# Changing a nanobody against a TIGR03067 domain-containing protein

Target, a TIGR03067 domain-containing protein from an Acidobacteriota bacterium: MKRVLLAAVMSVMCGVLSGSAQEDVTGSWAMEITNPLGLTNKVALVLEQDGETVTGMAGDTPLEGSVDGGDIVMAYDVPETQVGPMTLTFEGTVDGSSMEGAVTFGHFASGTWTAAKEE

Starting nanobody, numbered sequentially along the chain: QVQLQESGGGLVQAGGSLRLSCAASGNISSTFDLGWYRQAPGKEREFVAGINSGDSPYADSVKGRFTISRDNAKNTVYLQMNSLKPEDTAVYYCAAFSPIDFILYWGQGTQVTVSS

Here is the predicted structure of the unmutated complex.
């Protein structure tokens, strides 16, 4: 009984398939970033995925990241700020043509982000 | 460097009103986003309202009762708080967000106490 239920759950959620249910984030996305004061900016996001590796552009800035199952992490650097170079790090989840998560601005501030895949 | 100085806090009865002000000085411009957070005893600091040239979002708990406004000539942001409730009791912090440096600046805070 319990082994049959675990097998059914495992076959639905299945870890047997190492990497087989991987989300594919390749494409163009309309990203919205919400800062700590609730104000939102739009960013064009163009991604290419090769295995778990993600590369692309956020606006005119190159970014790199990874996807593992439905989890995504991306980052890019802003080379000149008042405190030196700063990294923006995007962590989130992928659900088909949508992504959402948290963004950190170095270690100084945080916000949220969403992205919708464009046709 | 950016400096933020809040004023206008105090003790008020439930149903009353207060107007908070925050004067910003130093290396600040009209392109900075400005706003307010608050922190009740034993709780995390929470968003209240923000403002820039295009939008002024509010936390759901204050929508319709609080109004944020801005005077760019004075680099000052205001929070008009109407219909105050005891649950609005908190230290209110002015905040500024730099669009260039991605740094969030904080004021020293001003106490608002709403009595029943």
């Amino acid at each position: 009984m319990k082994r049959v239920l675990l097998a059914a759950v495992m076959s639905v959620m299945c870890g047997v398939l190492s990497g087989s249910a991987q989300e594919d984030v390749t494409g163009s996305w309309a990203m919205e970033i919400t800062n700590p004061l609730g104000l939102t900016n739009k960013v064009a996001l163009v991604l290419e995925q090769d295995g778990e590796t993600v590369t692309g552009m956020a606006g005119d800035t190159p970014l790199e990241g990874s996807v593992d199952g439905g989890d995504i992490v991306m980052a890019y650097d802003v080379p000149e700020t008042q405190v030196g170079p700063m990294t923006l790090t995007f962590e989130g989840t992928v659900d088909g043509s949508s992504m959402e998560g948290a963004v950190t601005f170095g270690h100084f501030a945080s916000g949220t982000w969403t992205a919708a895949k464009e046709e | 460097q950016v400096q933020l100085q809040e004023s206008g806090g105090g003790l008020v009865q439930a149903g009353g009103s207060l107007r908070l002000s925050c004067a910003a000085s130093g290396n600040i411009s009209s392109t900075f986003d400005l706003g307010w957070y608050r922190q009740a005893p034993g709780k995390e600091r929470e968003f209240v309202a923000g403002i820039n040239s295009g939008d002024s979002p509010y936390a759901d708990s204050v929508k319709g009762r609080f109004t944020i406004s801005r005077d760019n000539a004075k680099n000052t942001v205001y929070l008009q708080m109407n219909s105050l409730k005891p649950e609005d009791t908190a230290v209110y912090y002015c905040a500024a967000f730099s669009p260039i440096d991605f740094i969030l600046y904080w004021g020293q805070g001003t106490q608002v106490t709403v009595s029943s």

Every structure and binding outcome here comes from computation, not measurement.

## Mutant 1

With the starting nanobody as the reference, is D33->G with F102->M a predicted gain, loss or neutral change for binding?

A large loss, with no reliable pose. In the reference, D33 in CDR1 hydrogen-bonds to target N35, while F102 in CDR3 rests against the target's hydrophobic V78, M86, L88 and F105. Glycine removes the bonding side chain and methionine replaces a rigid ring with a flexible chain, so either could be responsible.

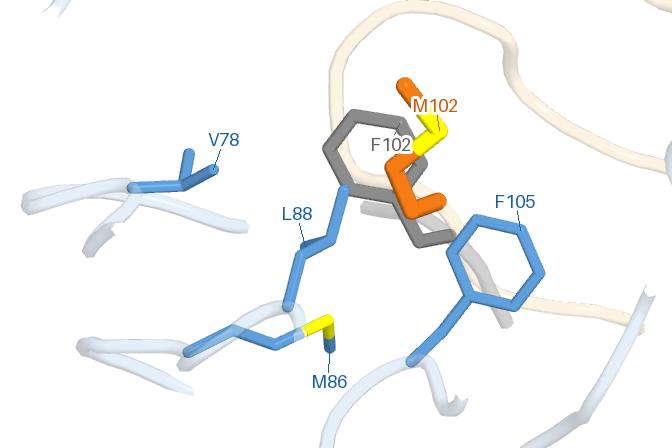
F102->M beside target V78, M86, L88 and F105, with the old side chain gray, the new one orange and the target's residues blue. Only one of the repeated predictions is pictured each time, with dashes for its possible hydrogen bonds; the discussion ignores those that don't recur across predictions.

## Mutant 2

Is P57->F with D101->N a predicted upgrade?

No, a steep downgrade, again without a dependable pose. The reference's P57, in CDR2, lies against target G38 and L39, where a phenyl ring may not fit. Its D101, in CDR3, touches target T81 and hydrogen-bonds to the backbone of target Q82. The effect of neutralizing that aspartate cannot be separated out.

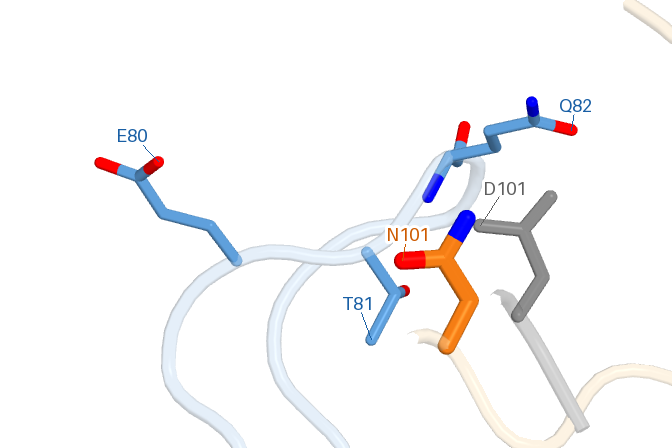
D101->N with target E80, T81 and Q82.

## Mutant 3

Assume I51->V and F102->W are introduced. Is binding predicted to drop?

Yes, it is predicted to drop. Binder position 51 only grazes target L39 with either side chain. The larger W102 keeps target L88 but otherwise moves to a patch including I33, V43, A58 and F90. The pose shifts, and binder Y105 loses its hydrogen bond to target Q82, suggesting that the bulkier ring fits at a cost elsewhere.

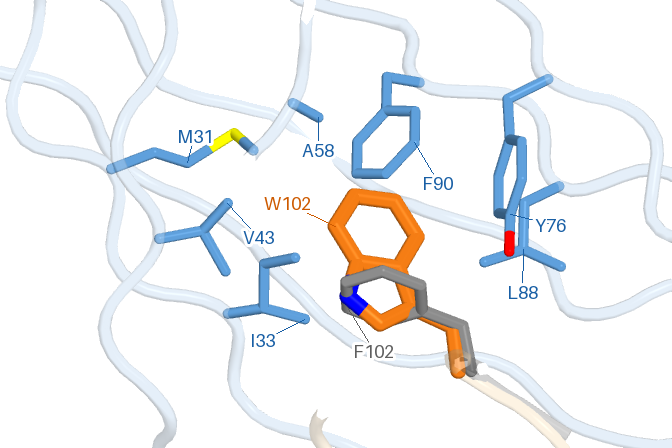
F102->W with target I33, V43, A58, L88 and F90, the old binder overlaid on the new pose.

## Mutant 4

Label S29->L with D101->S as a predicted gain, loss or neutral change.

A gain, and this becomes the reference. Binder position 29, in CDR1, has no lasting target contact before or after. S101 gives up the aspartate's contacts with target T81 and Q82 and merely brushes T61. Meanwhile, binder D33 adds a hydrogen bond to target N41, and binder F102 leaves target V78 and M86 and reaches I33. A small, uncharged residue may let CDR3 settle differently, though neither change is tested alone.

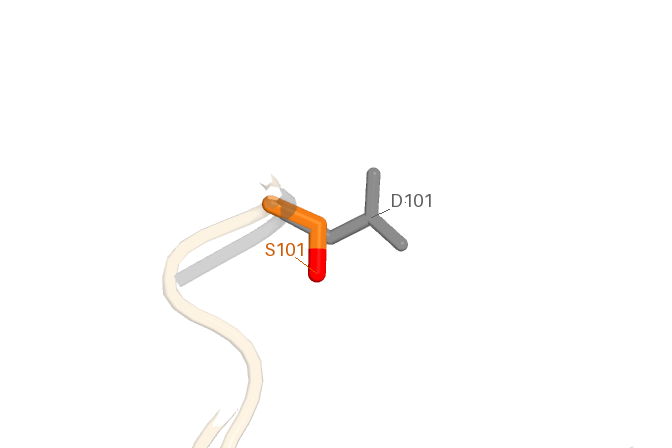
D101->S, the old binder overlaid on the new pose, with no target residue near enough to draw.

## Mutant 5

Is D33->F with N52->F expected to be an upgrade?

No, a major downgrade, and no convincing pose emerges. Binder D33 and N52 both touch target L39, which might seem to invite hydrophobic rings. But phenylalanine cannot make D33's hydrogen bonds to target N35 and N41, and the added bulk may crowd the site.

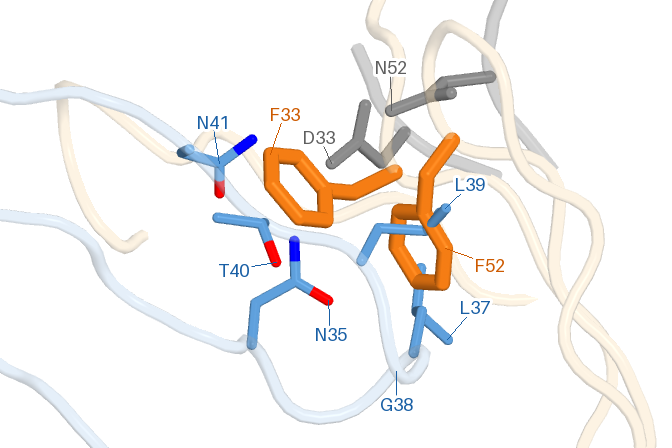
D33->F and N52->F overlaid on the earlier pose, near target N35, L39 and N41.

## Mutant 6

Suppose D55->Y and F97->I are made. Is binding predicted to fall?

Yes, sharply. In CDR2, Y55 leans on target L39, which the aspartate hardly reached. In CDR3, I97 keeps target N35 and P36 but trades F105 for L37, and binder L104 loses target P36. Losing the pairing of aromatic rings with target F105 may outweigh the new contacts.

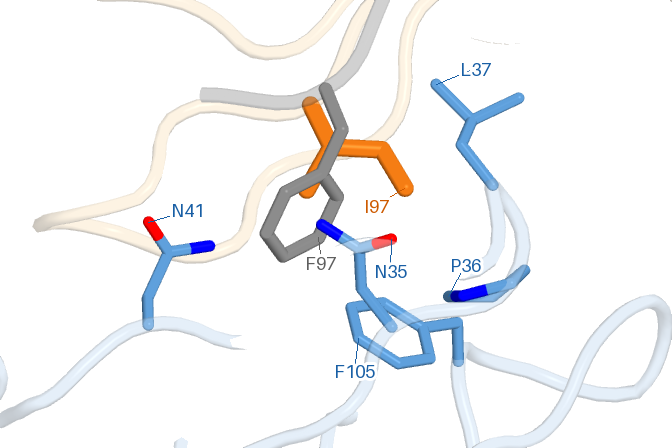
F97->I with target N35, P36, L37 and F105.

## Mutant 7

Is F97->V with I103->M a gain, a loss or neutral for predicted binding?

A large loss. Like isoleucine, V97 touches target L37 instead of F105. M103, also in CDR3, keeps target V78 and adds P79, while binder F102 slips off target A58 and T61. The repeated pattern suggests that a branched aliphatic side chain poorly replaces the ring at 97.

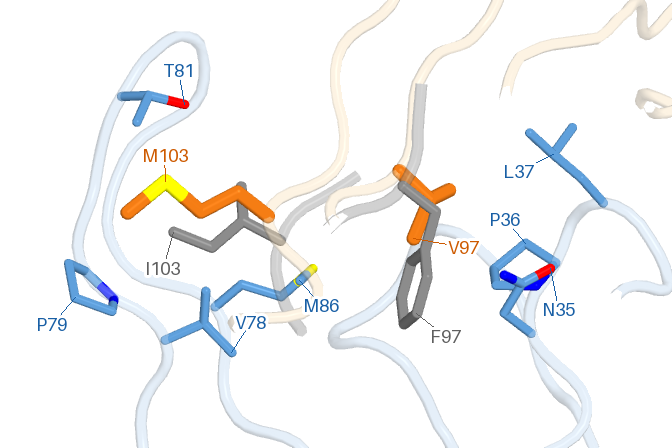
F97->V and I103->M with target N35, P36, L37, V78 and P79.

## Mutant 8

Is S56->T with F97->Y a predicted upgrade?

Yes, an upgrade, and it is the new reference. Binder position 56, in CDR2, makes no persistent target contact either way. Y97 preserves the ring and its contacts with target N35, P36 and F105. The contacts do not explain the improvement, but they fit a preference for an aromatic residue here.

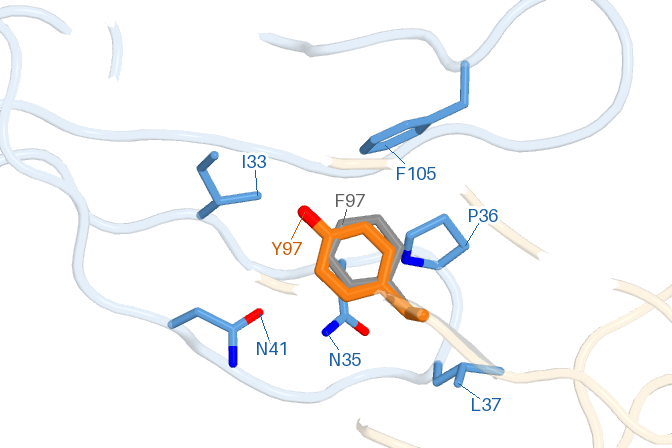
F97->Y with target N35, P36 and F105.

## Mutant 9

Assume D33->H and Y97->I go in. Is binding predicted to drop?

Yes, a long way. H33 still hydrogen-bonds to target N35 but only touches N41. I97 keeps target N35 while losing P36 and F105. New backbone hydrogen bonds from binder P99 and S101 to the target apparently cannot compensate for weakening both positions.

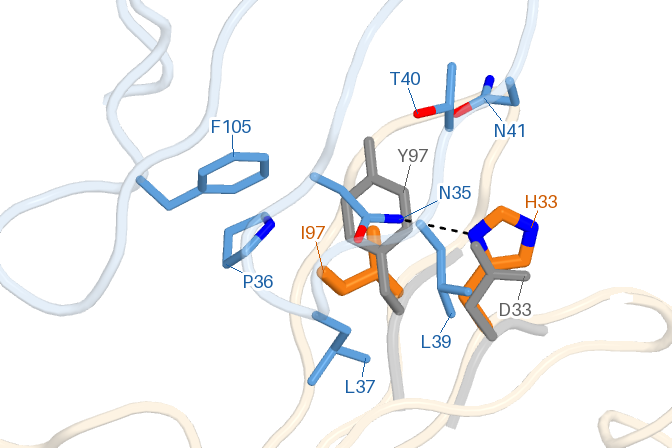
D33->H and Y97->I with target N35, P36, N41 and F105.

## Mutant 10

Label I100->R with F102->L as a gain, loss or neutral change in predicted binding.

A gain, so both changes enter the reference. In CDR3, I100 only skimmed target T61, whereas R100 forms a salt bridge and a backbone-to-backbone hydrogen bond with target D60. L102 keeps target I33, V43 and A58, exchanging T61 and L88 for F90. The backbone of binder S101 also bonds to target T61. Complementary charge and a well-fitted hydrophobic side chain may both contribute.

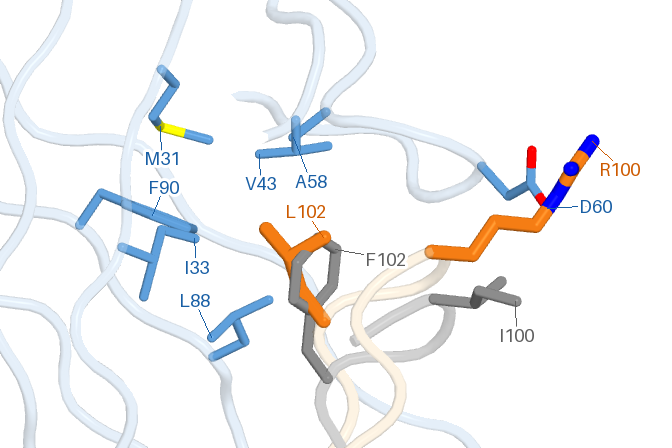
I100->R and F102->L with target I33, V43, A58, D60 and F90.

## Mutant 11

Is A95->M with L102->G an upgrade in the predictions?

No, a severe downgrade. At the base of CDR3, M95 presses on target P36 and L37, where alanine scarcely reached L37. G102, however, has no side chain to fill the space among target I33, V43, A58 and F90. Binder R100 also loses its backbone bond to target D60, so leucine probably helps anchor the loop.

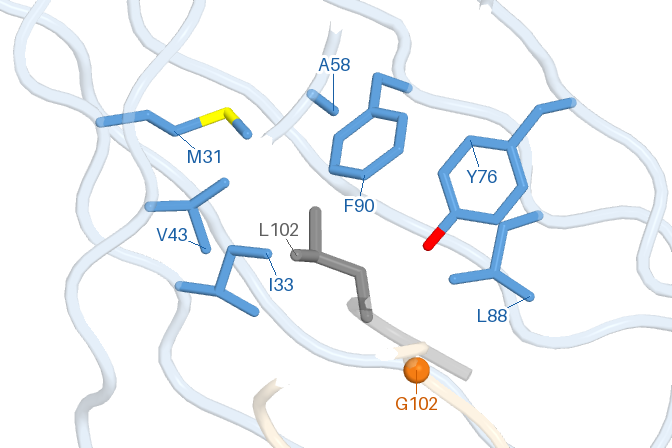
L102->G with target I33, V43, A58 and F90.

## Mutant 12

Suppose S101->D and L104->Y are introduced. Is binding expected to weaken?

Yes, greatly. D101 retains the backbone bond to target T61 but brings a negative charge close to target D60. Y104, in CDR3, keeps the leucine's contacts with target P36 and F105 and adds L37. Repulsion is a plausible cause, although the tyrosine's bulk may also matter.

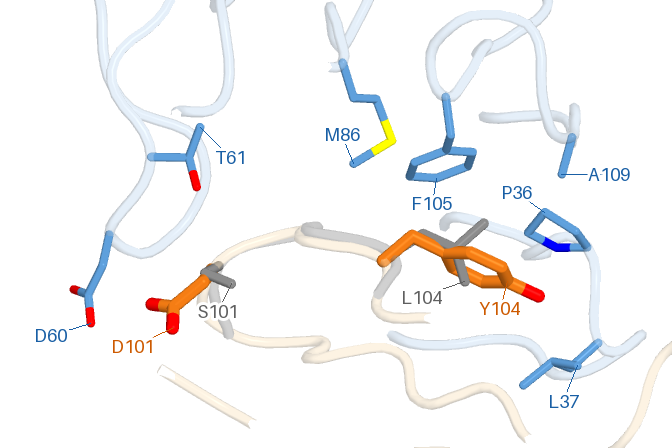
S101->D and L104->Y with target P36, L37, D60, T61 and F105.

## Mutant 13

Is A95->I with S101->F a predicted gain, loss or neutral change?

Neutral, and the reference stays. Unlike the alanine, I95 sits firmly against target L37 and F108. F101 keeps the backbone bond to target T61 and adds contact with D60, while binder P57 loses target G38. The extra packing brings no evident net benefit.

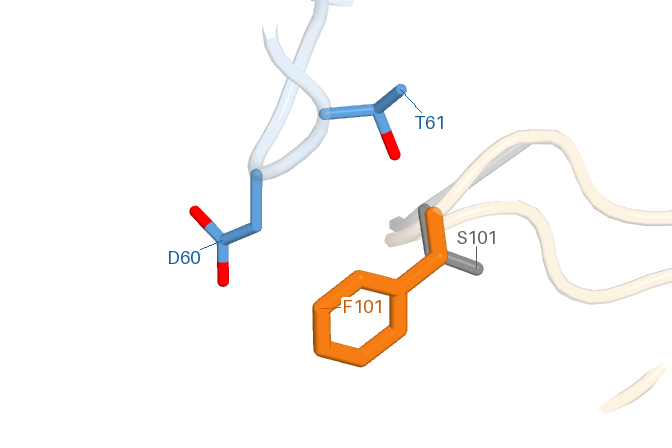
S101->F with target D60 and T61.

## Mutant 14

Is A95->R with R100->K a predicted upgrade?

No, a heavy downgrade. R95 puts a charged side chain against the target's hydrophobic L37. K100 still touches target D60 but makes neither the salt bridge nor the backbone bond, and binder L102 loses target V43 and A58. Positive charge alone may not replace arginine's geometry, though R95 could share the blame.

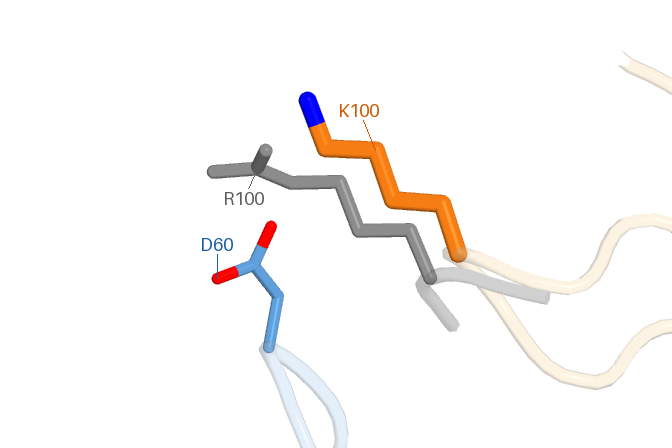
R100->K with target D60.

## Mutant 15

Assume G35->L and G50->L are made. Is binding predicted to drop?

Yes, drastically, with no credible pose. Binder G35 in CDR1 and G50 in CDR2 both lie just within reach of target L37, and G50 is also near L39. These glycines probably leave room for the target, which leucines would take up.

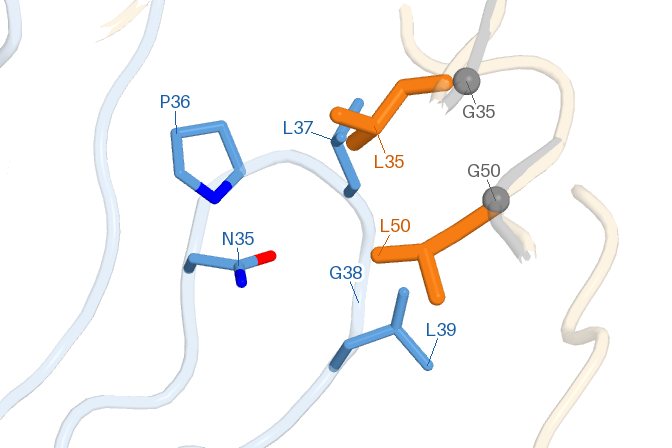
G35->L and G50->L overlaid on the earlier pose, near target L37, G38 and L39.

## Mutant 16

Label L34->I with S101->T as a predicted gain, loss or neutral change.

Neutral, so neither change is kept. Binder position 34, in CDR1, only brushes target L37 with either isomer. T101 hydrogen-bonds to target T61 as serine does, through its backbone, which may explain the tolerance for different uncharged side chains.

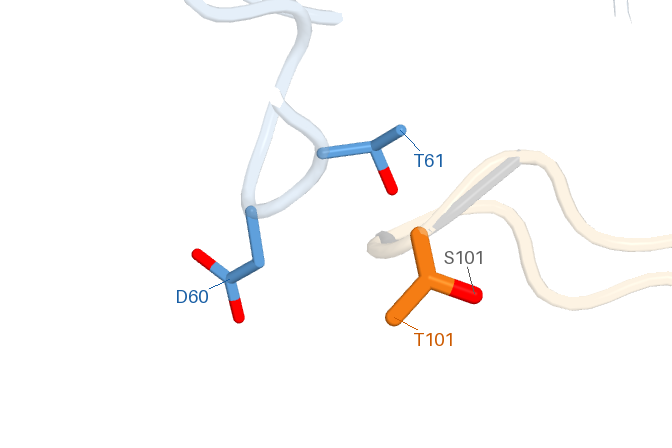
S101->T with target D60 and T61.

## Mutant 17

Is D33->S with S101->A expected to be an upgrade?

No, a large downgrade. S33 keeps the hydrogen bond to target N35 and the contact with L39, but loses the bond to N41. A101 preserves the backbone bond to target T61. Since position 101 tolerates other uncharged residues, the shortened side chain at 33 is the likelier cause.

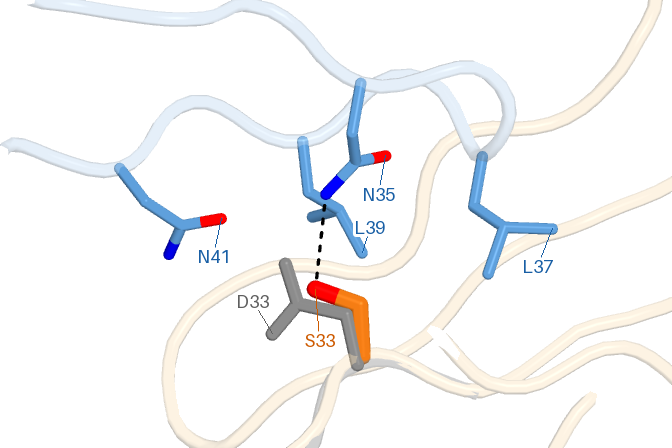
D33->S with target N35, L39 and N41.

## What the target wants

Mutant 10 is the best design overall, predicted to bind far better than the start, with a confidently modelled interface. It carries S29->L, S56->T, F97->Y, I100->R, D101->S and F102->L.

Final sequence: QVQLQESGGGLVQAGGSLRLSCAASGNILSTFDLGWYRQAPGKEREFVAGINSGDTPYADSVKGRFTISRDNAKNTVYLQMNSLKPEDTAVYYCAAYSPRSLILYWGQGTQVTVSS

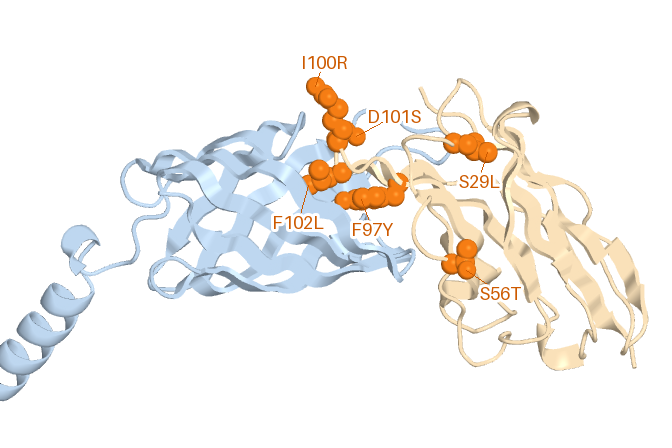
The final complex, with the target pale blue, the binder pale orange and side chains that differ from the start as orange spheres.

Changes always come in pairs here, so preferences at single positions are inferences. The predictions favor a binder with aspartate at 33, bonding to target N35 and N41, and an aromatic ring at 97 against target N35 and F105. They favor arginine at 100, paired with target D60, and a hydrophobic residue at 102, with leucine fitting among target I33, V43, A58 and F90. Binder position 101 works through its backbone and appears to accept several uncharged residues. The framework contributes too: binder Y37 holds target P36 and L37, and binder F47 also contacts L37.

The predictions argue against replacing the binder's D33 or R100, putting branched aliphatic residues at 97, or using glycine or tryptophan at 102. They also disfavor negative charge beside target D60 and added bulk at binder positions 35 and 50.